Researcher: The target is a SnoaL-like domain-containing protein from Rubellimicrobium. Every structure and every binding effect discussed here is computed by a model, not measured at the bench.

Target sequence: MAPRRRRQGGLMEDADRRPLGVTAFFAEMGERFVDGRLEEMASVWSFPCPIEMDGQLVVMHDPGLFRDYLADRRAAALASGMTAMTPRISAIEMPSRSRFRVWLRWLYHFGGHVEEANHGTVYFMAVAPDGCLRIEMMDLVQLPSDQSAARIA

Starting binder sequence: MVEEIEIEFDDLDDDLSAIMRVMIYRDPDENRFYVHAKIQLSNGEWFQLIFYVDADDEDLDLDFLKLLDVPNFSDHFDEFEDEVRRVVEKHR

The predicted pose of the binder on its target:
């Protein structure tokens, strides 16, 4: 086995020392939300952060305000019986190596069943110099039809 | 479009298979290609990936794809990468 190296692919590295990939990043974000670890959740967002919803732009100015917003959203979700929130990623578009977009729909788990969010979300991602992912902007969208599967078939 | 490729994967985890349709385009305004991959898994899940490759890149380094930890698929990118490199080298 080659000498230990963090970035060479063959070296055994501690898993918590590698930046998360896209799916793991959003899975962790959903876990943090449900667990109430809202500061940890906010720490991977950049501020000020534009949030677009139905053609309206709201700029979230700082992580404290964002955490308070998340706390309200979390309280409502738990009151409705939600027990987990997991991502279903439908597309990734990388116009550059350092900035890309993720289309996903959140899946809300309620004990015995799963509901999809009514809207999809586009997250505008940046790759920091250390390889860690950041969210720079978020857009709630009506996702394109998922008929891509039918066309492939 | 300069080329369209279909790749089948029969030995994915959990007894899954996939059909991947890859459409590769030359960007008319910049010296690069863009790659649009549509992946349909046998369990009904699907995924799309779009990225760019510089036509001048001597190494055609696609290691950035490791960032894309696509469920049930990301460990099987080697053939996809090879095909992308082949098409870029052919048409640049």
């Amino acid at each position: 086995m080659a000498p230990r190296r963090r970035r060479q692919g063959g070296l055994m590295e501690d898993a918590d020392r590698r930046p998360l990939g896209v799916t793991a990043f959003f899975a962790e974000m959903g876990e943090r939300f449900v667990d109430g670890r809202l500061e940890e959740m906010a720490s991977v967002w950049s501020f000020p952060c534009p949030i677009e919803m139905d053609g309206q732009l709201v700029v979230m100015h700082d992580p404290g305000l964002f955490r308070d917003y998340l706390a309200d959203r979390r309280a409502a979700a738990l009151a409705s019986g939600m027990t987990a929130m997991t991502p279903r990623i439908s597309a990734i578009e990388m116009p550059s190596r350092s900035r890309f977009r993720v289309w996903l729909r959140w899946l809300y788990h309620f004990g015995g069943h799963v509901e999809e969010a009514n809207h999809g979300t586009v997250y505008f991602m940046a790759v920091a110099p250390d390889g860690c992912l950041r969210i720079e902007m978020m857009d709630l969208v009506q996702l394109p039809s998922d008929q891509s599967a039918a066309r492939i078939a | 479009m300069v080329e369209e490729i279909e790749i089948e994967f029969d030995d994915l985890d959990d007894d899954l298979s996939a059909i991947m349709r890859v459409m590769i385009y030359r960007d008319p305004d910049e010296n690069r290609f863009y790659v649009h991959a549509k992946i349909q898994l046998s369990n009904g899940e699907w995924f799309q990936l779009i990225f760019y490759v510089d036509a001048d890149d001597e190494d055609l380094d696609l290691d950035f794809l490791k960032l894309l930890d696509v469920p049930n698929f990301s460990d099987h990118f080697d053939e996809f990468e090879d095909e992308v490199r082949r098409v870029v080298e052919k048409h640049r």

What happens to binding if we go with L67->H, in helix 1 of the binder?

Modeller: It is predicted to get much weaker, so the working design stays as it was. L67 sits against the target's F100 and L133, and its backbone hydrogen-bonds with V22. H67 gives all that up and rests on target L20 instead. The pose shifts, and the neighbouring D69 loses side-chain hydrogen bonds to the backbone of target T23 and A24. My inference is that disturbing D69 is a large part of the cost.

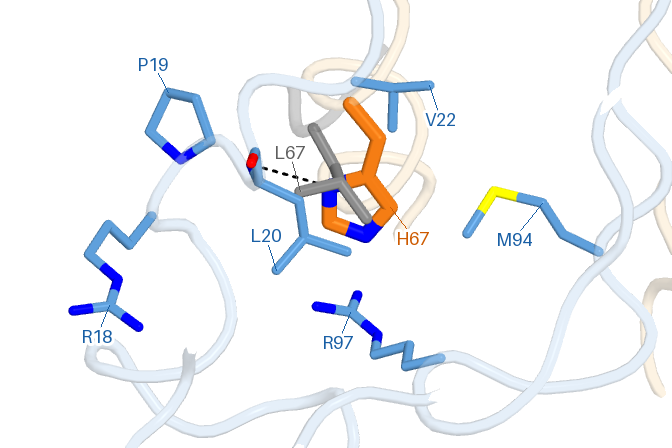
With the old side chain in gray, the new one orange and the target blue, L67->H is shown near target L20, V22 and R97, the old binder laid onto the new pose. Dashes in these pictures mark polar contacts in a single prediction; a bond that most other predictions lack is treated as absent in the text.

Researcher: Rate Q40->N, L67->G and V70->S, made together, as positive, negative or null for affinity.

Modeller: Negative, most likely, and strongly so. The working design is unchanged. Q40, in strand 3, has no steady contact with the target before or after, and V70 loses only a faint touch on T23. G67 has no side chain to place against F100 and L133, though its backbone hydrogen-bonds to T23. D69 again loses contacts, this time with target G21 and V22. That may be the common thread with L67->H, but three mutations came at once and the blame can't be divided.

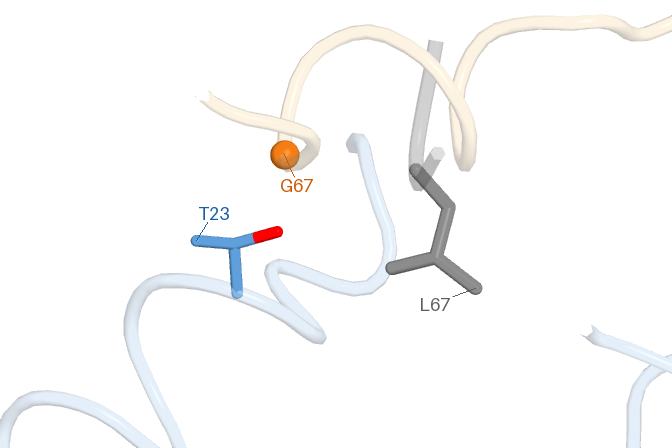
L67->G beside target T23, with the old binder laid onto the new pose.

Researcher: I am working through a panel of designs and would really appreciate your view: does D69->N, in the loop after helix 1, make the binder stick better to the target?

Modeller: No, it is predicted to make binding far worse, and D69 stays. The aspartate nestles against target G21 and T23, and its side chain hydrogen-bonds to T23 and to the backbone of V22, T23 and A24. N69 only grazes G21 and T23. Asparagine is nearly the same size but uncharged, so I infer that the negative charge matters here.

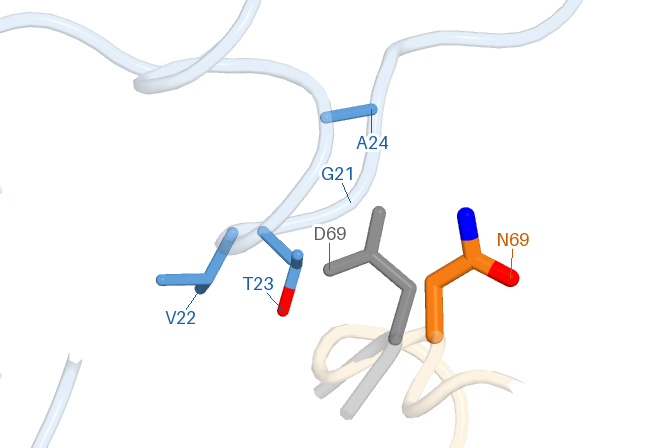
D69->N beside target G21, V22, T23 and A24.

Researcher: What happens to binding if we go with W46->L in strand 4 plus H76->N in a loop?

Modeller: It is predicted to improve, and both mutations go into the working design. W46 lies against target S90, D146 and A149, whereas L46 makes only light contact with S90 and A149. Residue 76 has no steady contact in either form. The interface has lost contact here, so the contacts don't explain the gain, and neither mutation can claim it alone.

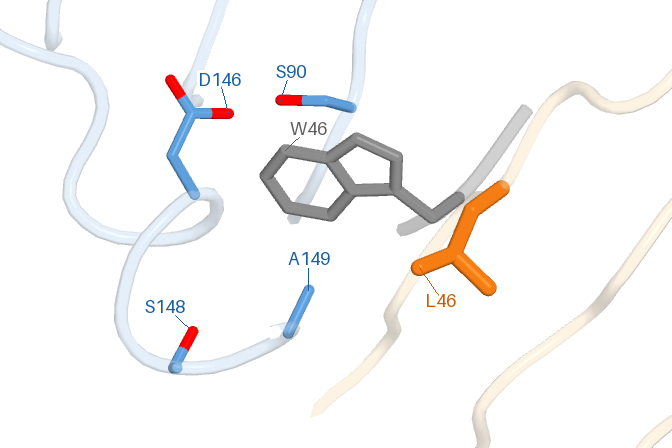
W46->L beside target S90, D146, S148 and A149.

Researcher: Rate I50->T, also in strand 4, as positive, negative or null for affinity.

Modeller: Null, most likely, so I50 is kept. Both residues pair through their backbones with target I92 and M94, and both side chains rest on E93. Threonine is smaller and more polar, but the predicted contacts are the same, which fits the flat result.

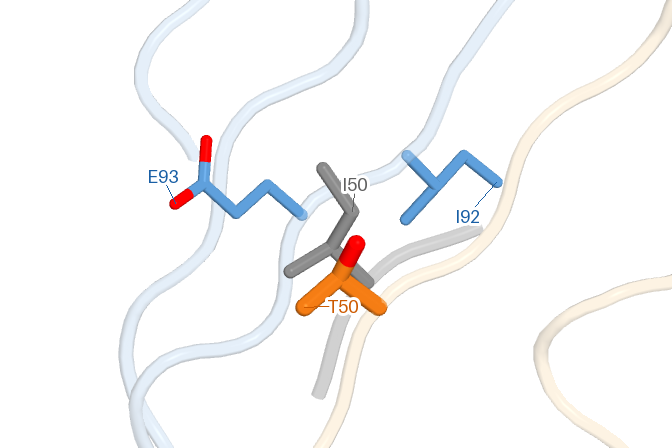
I50->T beside target I92 and E93.

Researcher: Does K38->Y, in strand 3, make the binder stick better to the target?

Modeller: No, binding is predicted to stay roughly where it was, and K38 remains. Neither the lysine nor the tyrosine has a steady contact with the target, so a small effect is unsurprising.

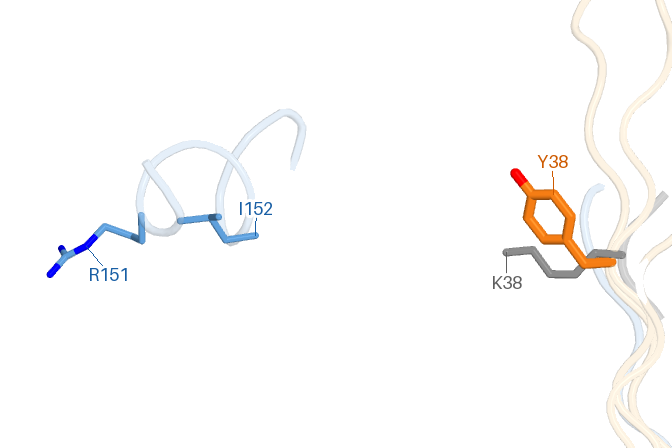
K38->Y, with target R151 and I152 drawn nearby.

Researcher: What happens to binding if we combine Y34->K in strand 3 with L60->G and L68->M in helix 1?

Modeller: Binding is predicted to improve, and all three mutations join the working design. Positions 34 and 60 have no steady target contact before or after. At 68, leucine sits against target I92 and M94; methionine keeps both and reaches V22 as well. A longer, flexible, greasy side chain plausibly suits that patch, but no variant separates it from the other two mutations.

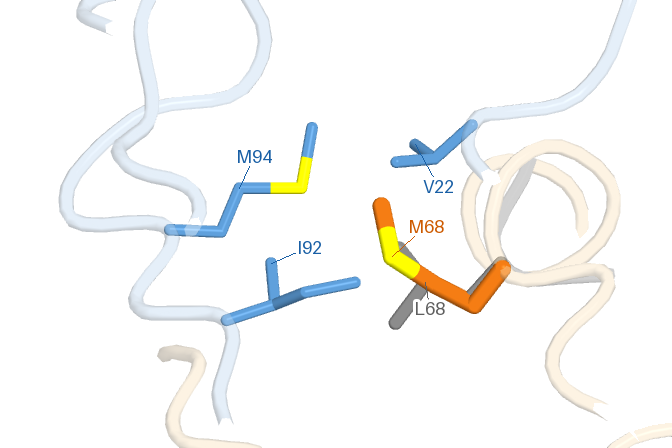
L68->M beside target V22, I92 and M94.

Researcher: Rate L46->N with F47->Y, neighbours in strand 4, as positive, negative or null.

Modeller: Negative, most likely, so neither is kept. N46 makes only slight contact with target I89 and S90, much as L46 did with S90. The larger change is at 47: phenylalanine covers I89, S90, A91 and I92, while tyrosine holds only I89, in a shifted pose. Both mutations add polarity beside a largely greasy strand, which may be the problem, though the pair can't be untangled.

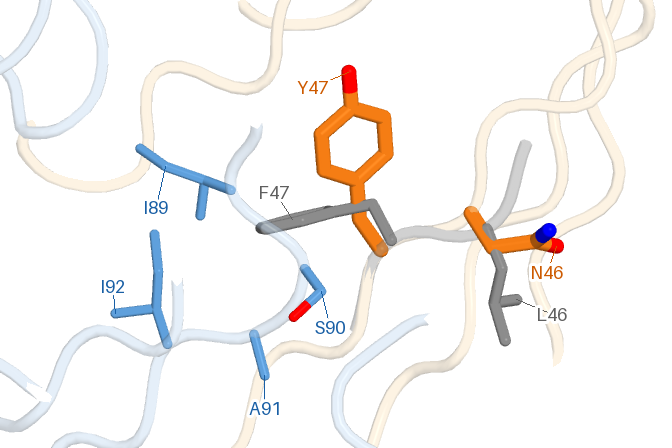
L46->N and F47->Y beside target I89, S90, A91 and I92.

Researcher: Does Q48->R in strand 4, together with P71->F in the loop after helix 1, make the binder stick better?

Modeller: No, binding is predicted to hold about level, and the working design stands. R48 keeps its backbone pairing with target S90 and I92 and its contact with A149, but leaves A91. F71 loses a faint touch on T23. As the pose shifts, binder D61 forms a salt bridge with target R97 and M68 reaches F100, while Y52 loses a backbone hydrogen bond to R97 and F64 moves off M94. Those gains and losses may roughly cancel.

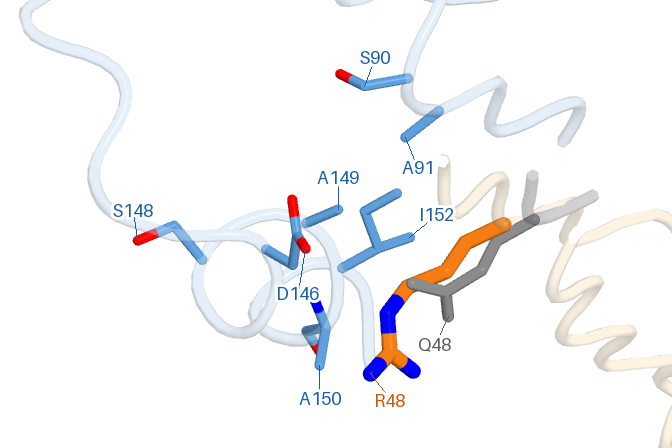
Q48->R beside target S90, A91, D146 and A149.

Researcher: What happens to binding if we go with F47->N, L67->F and M68->F together?

Modeller: It is predicted to become much weaker, and none of the three is adopted. F67 gains contact with target F100, V127 and L133, and binder D57 forms a salt bridge with R97. Against that, N47 only skims I89 and S90, F68 loses V22, and D69 loses a backbone hydrogen bond to T23. Swapping a large greasy side chain for a small polar one at 47 is a plausible cause, but it isn't isolated.

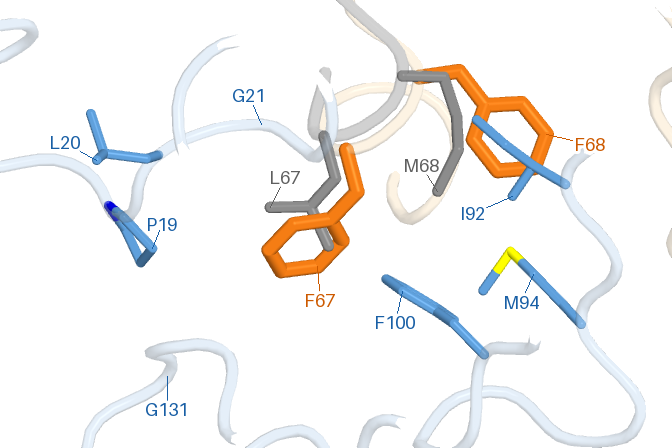
L67->F and M68->F beside target L20, I92, M94 and F100.

Researcher: Rate I50->Y with M68->W as positive, negative or null for affinity.

Modeller: Negative, most likely, and by a wide margin; the working design keeps I50 and M68. Y50 holds every contact isoleucine had and adds a side-chain hydrogen bond to the backbone of target A149. W68, however, keeps only I92, losing V22 and M94, and F47 comes away from A91 and I92. Tryptophan's rigid bulk may fit poorly where methionine can flex, though the two mutations were not tried apart.

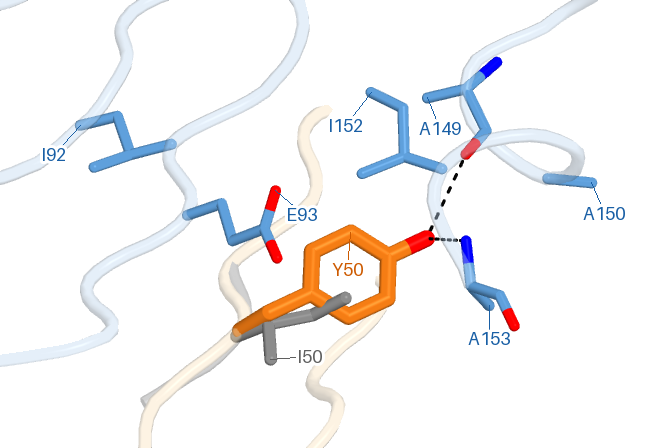
I50->Y beside target I92, E93, A149 and I152.

Researcher: Does Q48->V on its own make the binder stick better to the target?

Modeller: No, it is predicted to make binding worse, so Q48 stays. V48 keeps the backbone pairing with target S90 and I92 and the contact with A91, but loses A149. Valine is shorter and cannot hydrogen-bond through its side chain, and I infer that a longer polar residue suits this edge better.

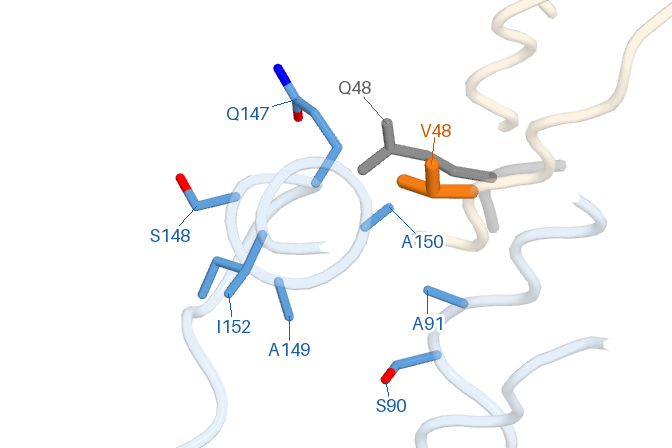
Q48->V beside target S90, A91, S148 and A149.

Researcher: What happens to binding if Q48->V comes with F51->M in strand 4 and F64->W in helix 1?

Modeller: Binding is predicted to get weaker, and the working design doesn't change. V48 again loses target A149. M51 grazes M94 just as F51 did. W64 keeps R97 but trades M94 for V127, and the pose shifts. D61 gains a salt bridge with R97, yet that doesn't rescue the variant. Q48->V is unfavourable by itself, so it probably contributes; the share of the other two is unknown.

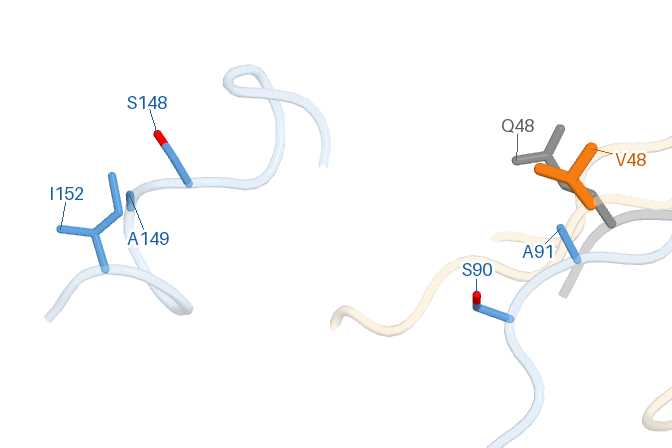
Q48->V, from the variant that also carries F51->M and F64->W, beside target S90, A91, S148 and A149.

Researcher: Rate L67->R, in helix 1, as positive, negative or null for affinity.

Modeller: Positive, most likely, and R67 enters the working design. In this background L67 offers only its backbone pairing with target V22, which is lost, and R67 itself merely brushes G21. The gains are elsewhere: D57 and D61 both form salt bridges with target R97, and L65 settles against M94. Y52 loses its backbone hydrogen bond to R97, and F64 and M68 each lose a contact. The paired opposite charges may outweigh those losses.

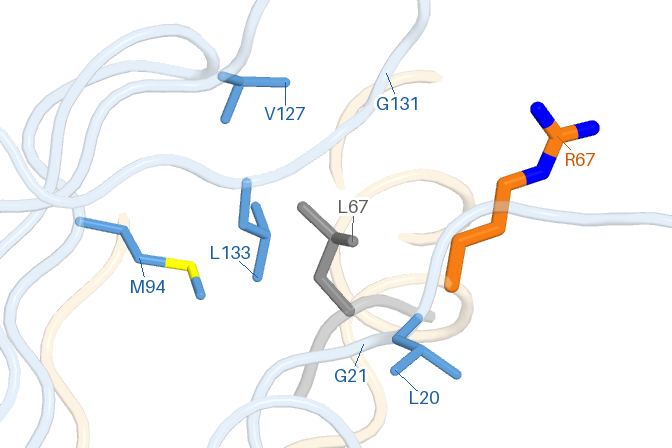
L67->R beside target L20, G21, M94 and L133.

Researcher: Does F51->D, in strand 4, make the binder stick better?

Modeller: No, binding is predicted to be far worse, and F51 is retained. F51 touches target M94 only lightly, but with D51 the model no longer settles on a trustworthy placement of the binder, so there are no new contacts to read. A charged side chain in place of a greasy aromatic one is a likely reason.

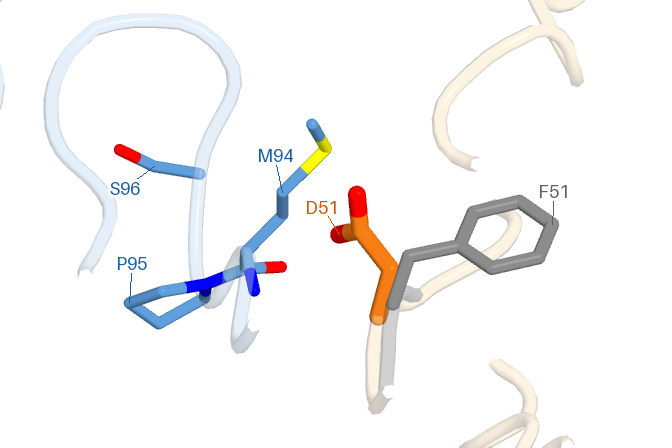
F51->D beside target M94, P95 and S96, laid onto the earlier design's pose.

Researcher: What happens to binding if we go with L46->Y and F64->D?

Modeller: It is predicted to get weaker, so both are left out. Y46 gains contact with target A149. D64 stays on R97 and forms a salt bridge with it, but D57 loses its own, and M68 leaves L133. One charge pair seems to replace another while an aromatic side chain is lost, though the two mutations can't be judged separately.

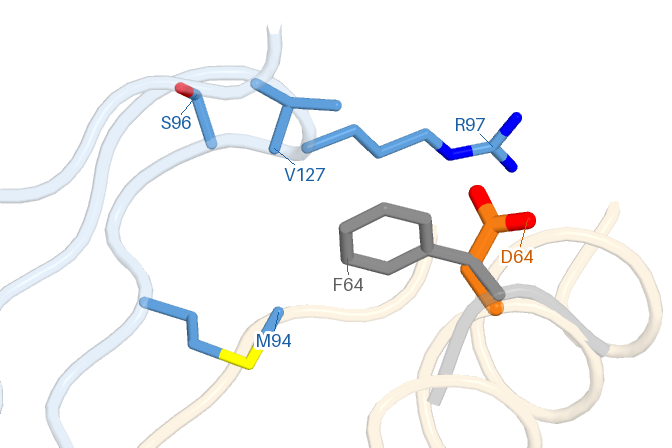
F64->D beside target M94, S96, R97 and V127.

Researcher: Which design is best overall, then?

Modeller: The working design that gained L67->R. Relative to the start it carries Y34->K, W46->L, L60->G, L67->R, L68->M and H76->N, and its predicted binding is far stronger.

Final binder sequence: MVEEIEIEFDDLDDDLSAIMRVMIYRDPDENRFKVHAKIQLSNGELFQLIFYVDADDEDGDLDFLKRMDVPNFSDNFDEFEDEVRRVVEKHR

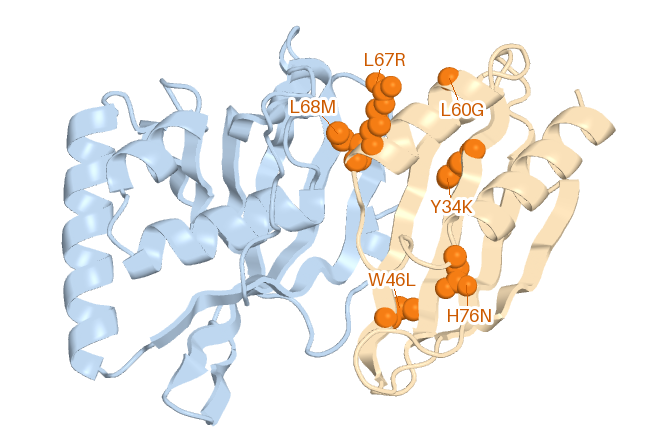
The whole final complex, with the target pale blue, the binder pale orange and the side chains that differ from the start shown as orange spheres.

Researcher: What does this target want from a binder?

Modeller: The predictions favor a strand laid along target S90 to M94, with Q48 and I50 pairing through their backbones. F47 should probably stay a large, greasy aromatic: both variants that changed it lost contact and fared worse, though always in company. Position 48 favors a longer polar side chain over valine. Position 50 tolerates threonine; tyrosine was tried only alongside M68->W. Keep F51 away from negative charge.

In helix 1, position 68 seems to suit flexible methionine, reaching target V22, M94, F100 and L133; both bulky aromatics there came in poor combinations. F64 is best left alone, with the same caution. Position 67 favors arginine, while histidine is strongly disfavored, and glycine and phenylalanine appeared only in failing groups.

Keep D69 acidic beside target T23. Acidic D57 and D61 suit the positive charge of target R97, but salt bridges there also appeared in weaker variants, so they can't make up for damage elsewhere. Finally, W46->L came with a predicted gain despite fewer contacts, a reminder that contact alone doesn't settle the matter. Whether any of these designs truly binds remains unknown.